User: The target is Proteasome activator complex subunit 1.

Target sequence: MATLRVQPEAQAKVDAFREDLRAKTESLLGNYFPKKISELDAFLKEPALNEVNLSNLKAPLDIPMPDPAKEKEKEERKKQQGKEDKDEKKKEDDEDKGPPCGPVNCNEKIVGLLQRLKPEIKDVIEKLNLVTTWLQLQIPRIEDGNNFGVAVQEKVFELMTSLHTKLEGFHTQISKYFLERGDAVAKAAKQPHVGDYRQLVHELDEAEYRDIRLMVMEIRNAYAVLYDIILKNFEKLKKPRGETKGMIY

Starting minibinder sequence: SRRRRRRRRRRRFRRRIAYFRRRLSGGGSDDDFLVVFFIFQEHSEDIEELLEYFEDLLRSISSGIARELFDYLSAFFSDDIRSDLNRLFRRFR

Modelled complex:
Amino acid sequence: MATLRVQPEAQAKVDAFREDLRAKTESLLGNYFPKKISELDAFLKEPALNEVNLSNLKAPLDIPMPDPAKEKEKEERKKQQGKEDKDEKKKEDDEDKGPPCGPVNCNEKIVGLLQRLKPEIKDVIEKLNLVTTWLQLQIPRIEDGNNFGVAVQEKVFELMTSLHTKLEGFHTQISKYFLERGDAVAKAAKQPHVGDYRQLVHELDEAEYRDIRLMVMEIRNAYAVLYDIILKNFEKLKKPRGETKGMIY
Amino acid sequence: SRRRRRRRRRRRFRRRIAYFRRRLSGGGSDDDFLVVFFIFQEHSEDIEELLEYFEDLLRSISSGIARELFDYLSAFFSDDIRSDLNRLFRRFR
Repeated sequence: MATLRVQPEAQAKVDAFREDLRAKTESLLGNYFPKKISELDAFLKEPALNEVNLSNLKAPLDIPMPDPAKEKEKEERKKQQGKEDKDEKKKEDDEDKGPPCGPVNCNEKIVGLLQRLKPEIKDVIEKLNLVTTWLQLQIPRIEDGNNFGVAVQEKVFELMTSLHTKLEGFHTQISKYFLERGDAVAKAAKQPHVGDYRQLVHELDEAEYRDIRLMVMEIRNAYAVLYDIILKNFEKLKKPRGETKGMIY
Repeated sequence: SRRRRRRRRRRRFRRRIAYFRRRLSGGGSDDDFLVVFFIFQEHSEDIEELLEYFEDLLRSISSGIARELFDYLSAFFSDDIRSDLNRLFRRFR
């Protein structure tokens, strides 16, 4: 029956790391979490997140409409020329696709809001990771009995893991917005007579605007939930078995 | 009752390690490795359990990260344990 032995410096490193995490977790509870809850509450009240006239969110879509006379002229030229041309002819995308479309920019109002949101996503995930790591270092060995406090620790850990997954998903949601908007702009440029594709770009911007506000609210709620659960359970999370009955050695 | 406790420890080990799986796949920090060491230490009562948990972890992460993690973790254990860990790691490359 071999007994596990660790190097003395390994135990010292774990103990120092645990103490460092404890101190940082207490600082987050006392200062950072209440500050961020208040800041994000203020952000949620700003006019930038409370636009009542959604038409103010519309971005310019500088997509030229084809001139019907020029399109008819090109179509007649193409009929005469295309019947004698080979398949190996050079690609004439500009001539065949109508007027050239210059750059179509992102929605600057949405991008501006995303620039403010992304640091908040990063920050809440970093603080969640720190607190979750601290909790991990408090969970003791499995024993027979006296496990109620350990069950509390594991339930809190499950909650933190669930929050982490939701918050990490915000990065994917942001990437998806740009993908979908880019696709919609490309469709609007390719078929400029179809107004639905132009409207789709605006609908995507309006949906993202609403989603940005929801994400800010969810981040504030994540700080509030972390604050409440950890504060109310702090002593049990630190000492899940409290006073050990009958333990002398 | 020993077999039942060993099963519970292994199940809890797997749950706690799953949290770090993605971070370890993208490259771990020394802090991540230290947490993994703590989890191994707290869930292993003997070297047989330690080797089982090491085997579970090695199957779940990339070979490059496995080498870094192995080097980090093995340095924290005594020489006899490190010898057994070296034999296990050679089996998994």

Expert: Every structure and every effect on binding here is computed, not measured, and rests on how a structure prediction model judges the interface.

User: What does F37->R do in the binder's second helix?

Expert: It is predicted to impair binding. F37 nestles against target V6, A10 and V14, whereas arginine only grazes V14. A charged side chain probably suits this nonpolar patch poorly. The starting design remains the running best.

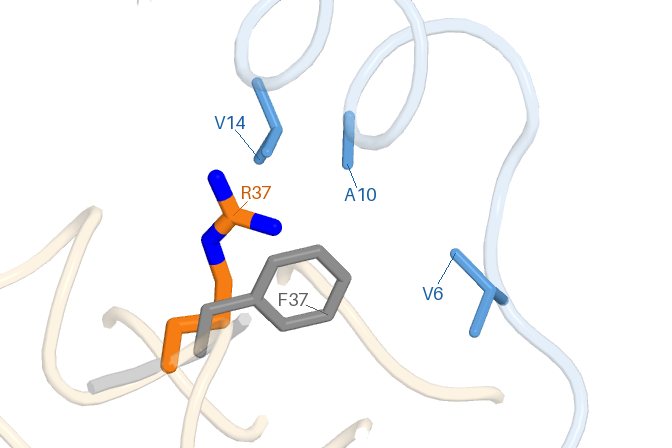
Binder swap F37->R, with the old side chain in gray, the new one in orange and target V6, A10 and V14 in blue. Only one of the repeated predictions is pictured each time, with dashes for its possible hydrogen bonds; some don't hold up in repeat predictions, and the text doesn't count them.

User: And S78->P, in the loop after the fourth helix?

Expert: Predicted affinity is about unchanged, and the swap is not kept. Proline still touches target R5 but, having no amide hydrogen, gives up serine's backbone hydrogen bond to it. Binder I81 loses target L4 and R5, while binder F38 gains target V14, which may partly compensate.

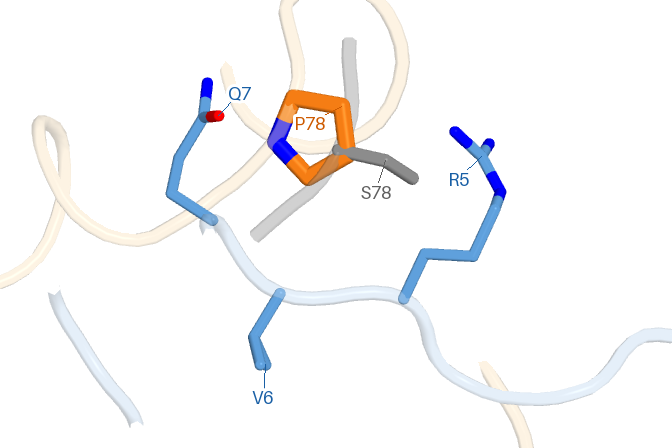
S78->P beside target R5, V6 and Q7.

User: What about R9->L in the first helix?

Expert: Predicted affinity decreases sharply. R9 lies against target I142, and the mutant cannot be placed reliably on the target. Leucine could in principle touch isoleucine too, so that contact alone does not explain the loss. Arginine's reach or charge may matter.

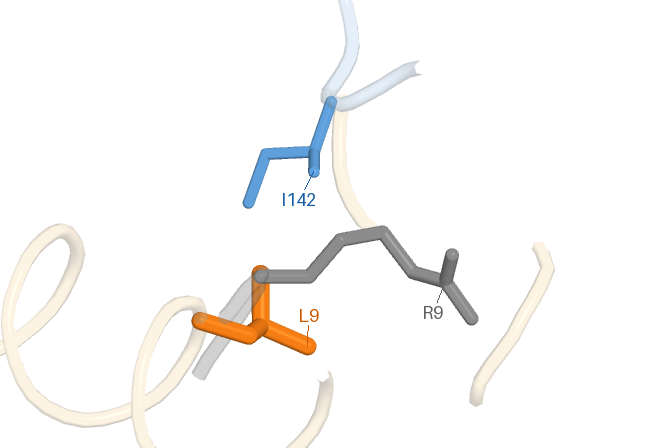
R9->L with target I142.

User: How does I47->Y in the third helix fare?

Expert: This mutant is predicted to impair binding. I47 brushes target A2 and L4, while tyrosine only skims target M1. The larger ring may fit less well, though such faint contacts explain little.

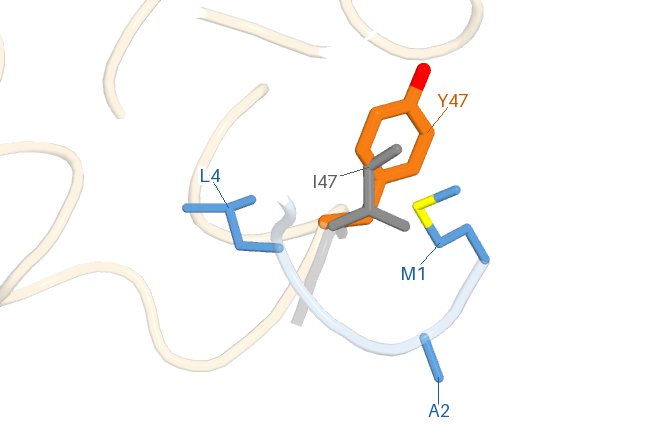
I47->Y near target M1, A2 and L4.

User: What happens with Y19->N in the first helix?

Expert: There is a large decrease in predicted affinity. Y19 hydrogen-bonds to target N129 and rests on target T132 and F157; with asparagine, no dependable binding arrangement emerges. The short amide probably cannot replace the ring's reach and broad surface.

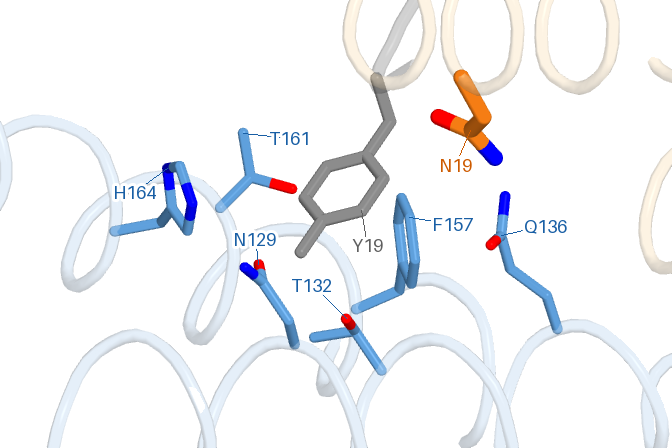
Y19->N among target N129, T132, Q136 and F157.

User: And R12->Y, on the same helix?

Expert: It is predicted to impair binding severely. R12 forms a salt bridge with target E154, hydrogen-bonds to the backbone of target P140 and leans on target I142. The mutant's placement is uncertain, plausibly because neutral tyrosine cannot supply that combination of charge and hydrogen bonding.

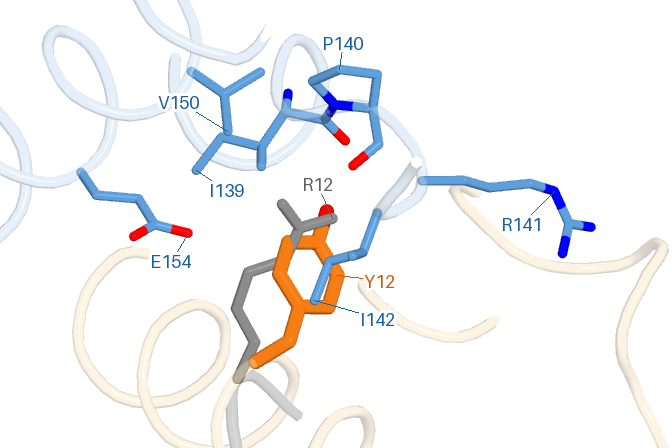
R12->Y, laid onto the earlier design's pose, with target P140, I142 and E154.

User: What does L50->M do in the third helix?

Expert: Predicted affinity decreases. Both side chains contact target L4, but binder S78 no longer nestles against target R5. Flexible methionine may hold this end of the target less firmly than branched leucine.

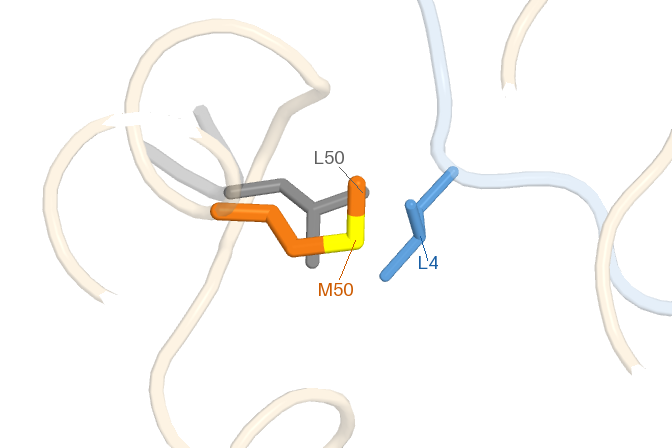
L50->M beside target L4.

User: How about R8->K in the first helix?

Expert: This swap is predicted to improve binding, and the mutant becomes the running best. Lysine keeps the positive charge and the contact with target I142, but drops the salt bridge to target D144. Binder I81 also loses touch with target R5. These contacts do not account for the gain.

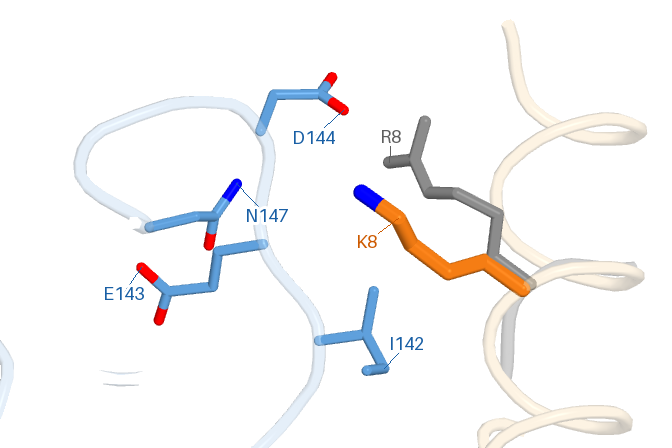
R8->K with target I142, E143 and D144.

User: With K8 in place, what does F37->Y do in the second helix?

Expert: It is predicted to impair binding, so F37 stays. Tyrosine retains target A10 and V14 but loses V6. Elsewhere, binder R9 loses target I142, and binder R16 trades hydrogen bonds to target Q136 for a salt bridge with target E154. Together with the arginine mutant, this suggests that position 37 prefers a wholly nonpolar side chain.

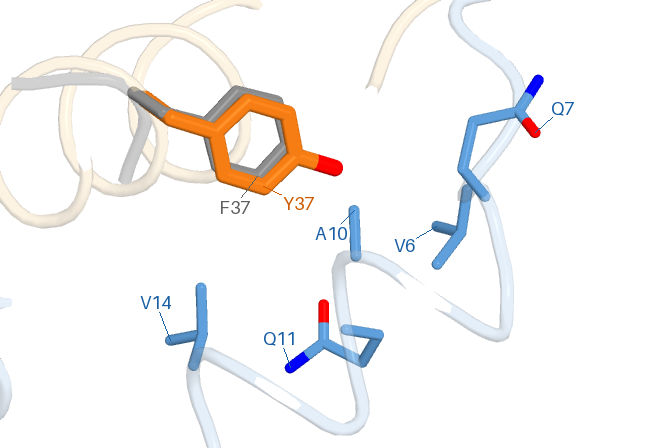
F37->Y among target V6, A10 and V14.

User: And E45->Q, in the loop after the second helix?

Expert: Predicted affinity decreases. In the running best, E45 forms a salt bridge with target R141, whereas glutamine only brushes target A2 and R141. The two side chains are similar in size, which points to the lost negative charge.

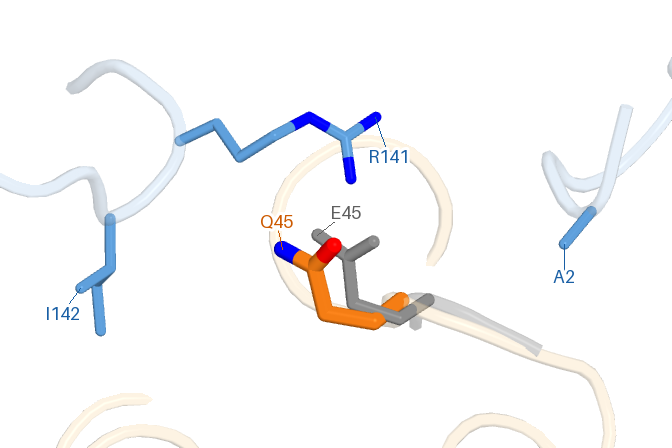
E45->Q near target A2, R141 and I142.

User: What comes of D31->A in the second helix?

Expert: The swap is predicted to impair binding. Aspartate and alanine both sit against target F17, so the contacts leave the decrease unexplained.

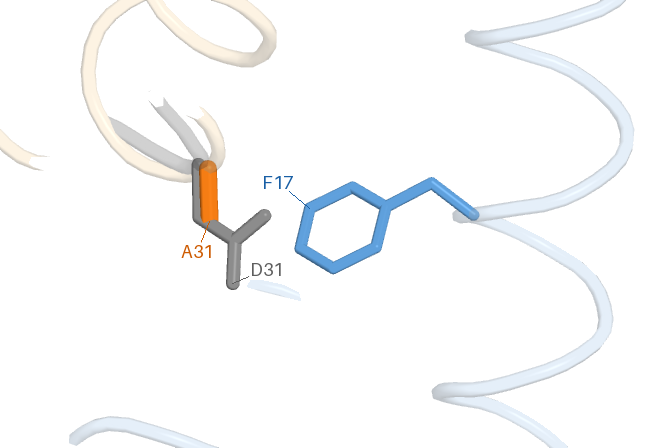
D31->A beside target F17.

User: What about F76->M in the fourth helix?

Expert: Predicted affinity increases, and M76 joins K8 in the running best. Like phenylalanine, methionine contacts target A10 and K13 and makes a backbone hydrogen bond with target Q7. Its flexible, nonpolar chain may settle more comfortably there, but the unchanged contacts cannot confirm that.

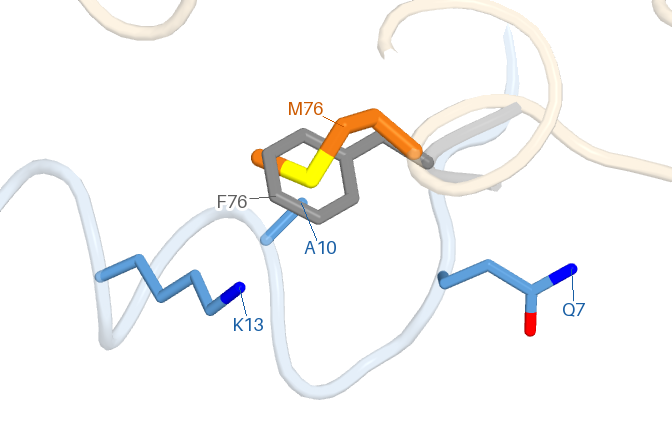
F76->M with target Q7, A10 and K13.

User: How does R22->H in the first helix turn out?

Expert: Predicted binding is essentially unaffected, and R22 stays. Arginine only grazes target H164 and T165 in the running best, and histidine makes no lasting contact, so there is probably little to lose.

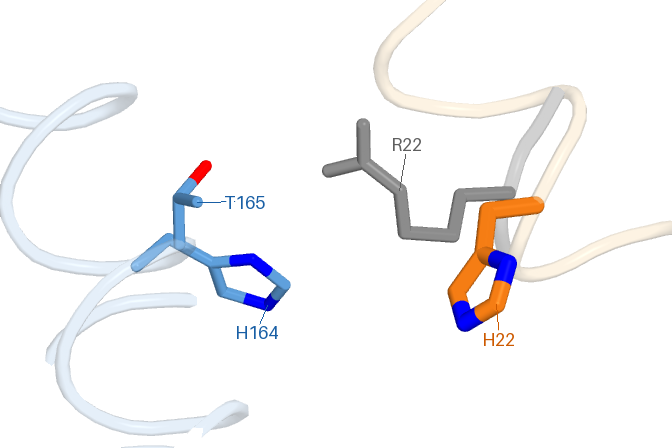
R22->H near target H164 and T165.

User: And R5->L, in the binder's first helix?

Expert: It is predicted to improve binding, so the running best now carries L5, K8 and M76. Binder R5 pairs with target D144 in the starting design, but has no stable partner just before this swap. Leucine settles against target I142 and E143. Binder R9 gains a hydrogen bond to the backbone of target I142 and touches target R141 despite their like charges, while binder R12 and R16 lose hydrogen bonds to target P140 and Q136, respectively. The added packing plausibly outweighs those costs.

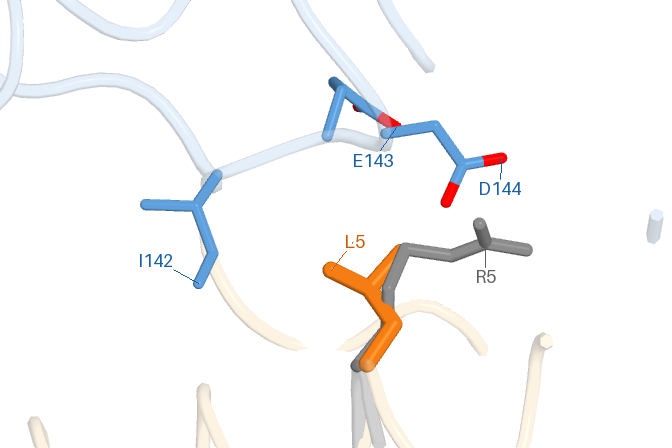
Binder R5->L with target I142, E143 and D144.

User: What does S78->L do in the loop after the fourth helix?

Expert: Predicted affinity decreases, so S78 stays. Leucine keeps the backbone-to-backbone hydrogen bond with target R5 and spreads onto target V6 and Q7, but loses serine's side-chain hydrogen bond to the R5 backbone. Although some contacts form elsewhere, binder L5 and K8 both lose target I142. Since proline also lacks the hydroxyl and is tolerated in the starting design, leucine's bulk or these distant shifts may matter more than the lost bond.

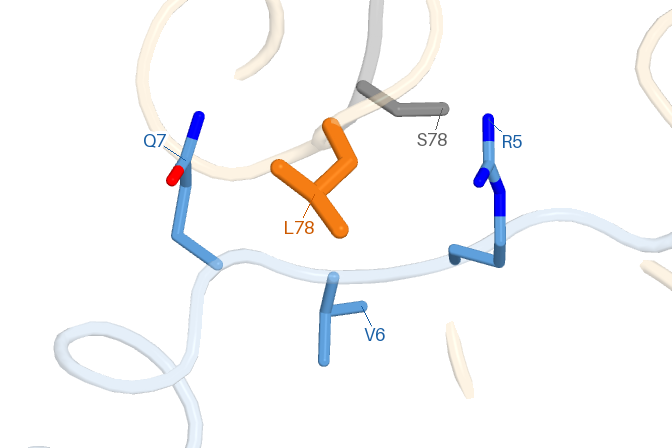
S78->L beside target R5, V6 and Q7.

User: Which design is best overall, and what does this target want from a binder?

Expert: The best carries R5->L/R8->K/F76->M, and its predicted affinity is far higher than that of the starting design, with a confidently modelled interface.

Final sequence: SRRRLRRKRRRRFRRRIAYFRRRLSGGGSDDDFLVVFFIFQEHSEDIEELLEYFEDLLRSISSGIARELFDYLSAMFSDDIRSDLNRLFRRFR

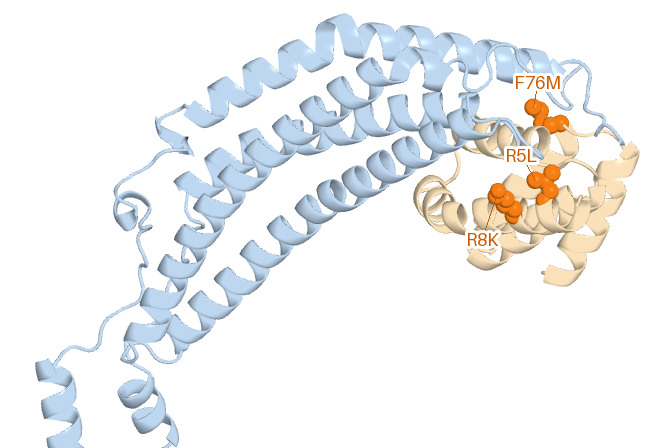
The whole final complex, with the target in pale blue, the binder in pale orange and the side chains of R5->L/R8->K/F76->M as orange spheres.

On the binder's first helix, the predictions favor nonpolar L5 and the long, positive K8, R9 and R12 around target I142, with R12 and R16 pairing with target E154. Aromatic Y19 covers target T132, Q136 and F157. The swaps at binder R9, R12 and Y19 cost the most predicted affinity, so those residues are the first to preserve, although each is tested with only one replacement.

Along the target's N-terminal stretch, the predictions favor nonpolar side chains: binder F37 on target V6, A10 and V14, binder L50 on target L4, and binder M76 on target A10 and K13. Binder M76 and the small S78 also pair their backbones with target Q7 and R5. Acidic residues are preferred at binder positions 31 and 45, though E45's salt bridge is absent from the final model.

The predictions disfavor removing those acids, adding charge or a hydroxyl at binder position 37, and placing tyrosine at 47, methionine at 50 or leucine at 78.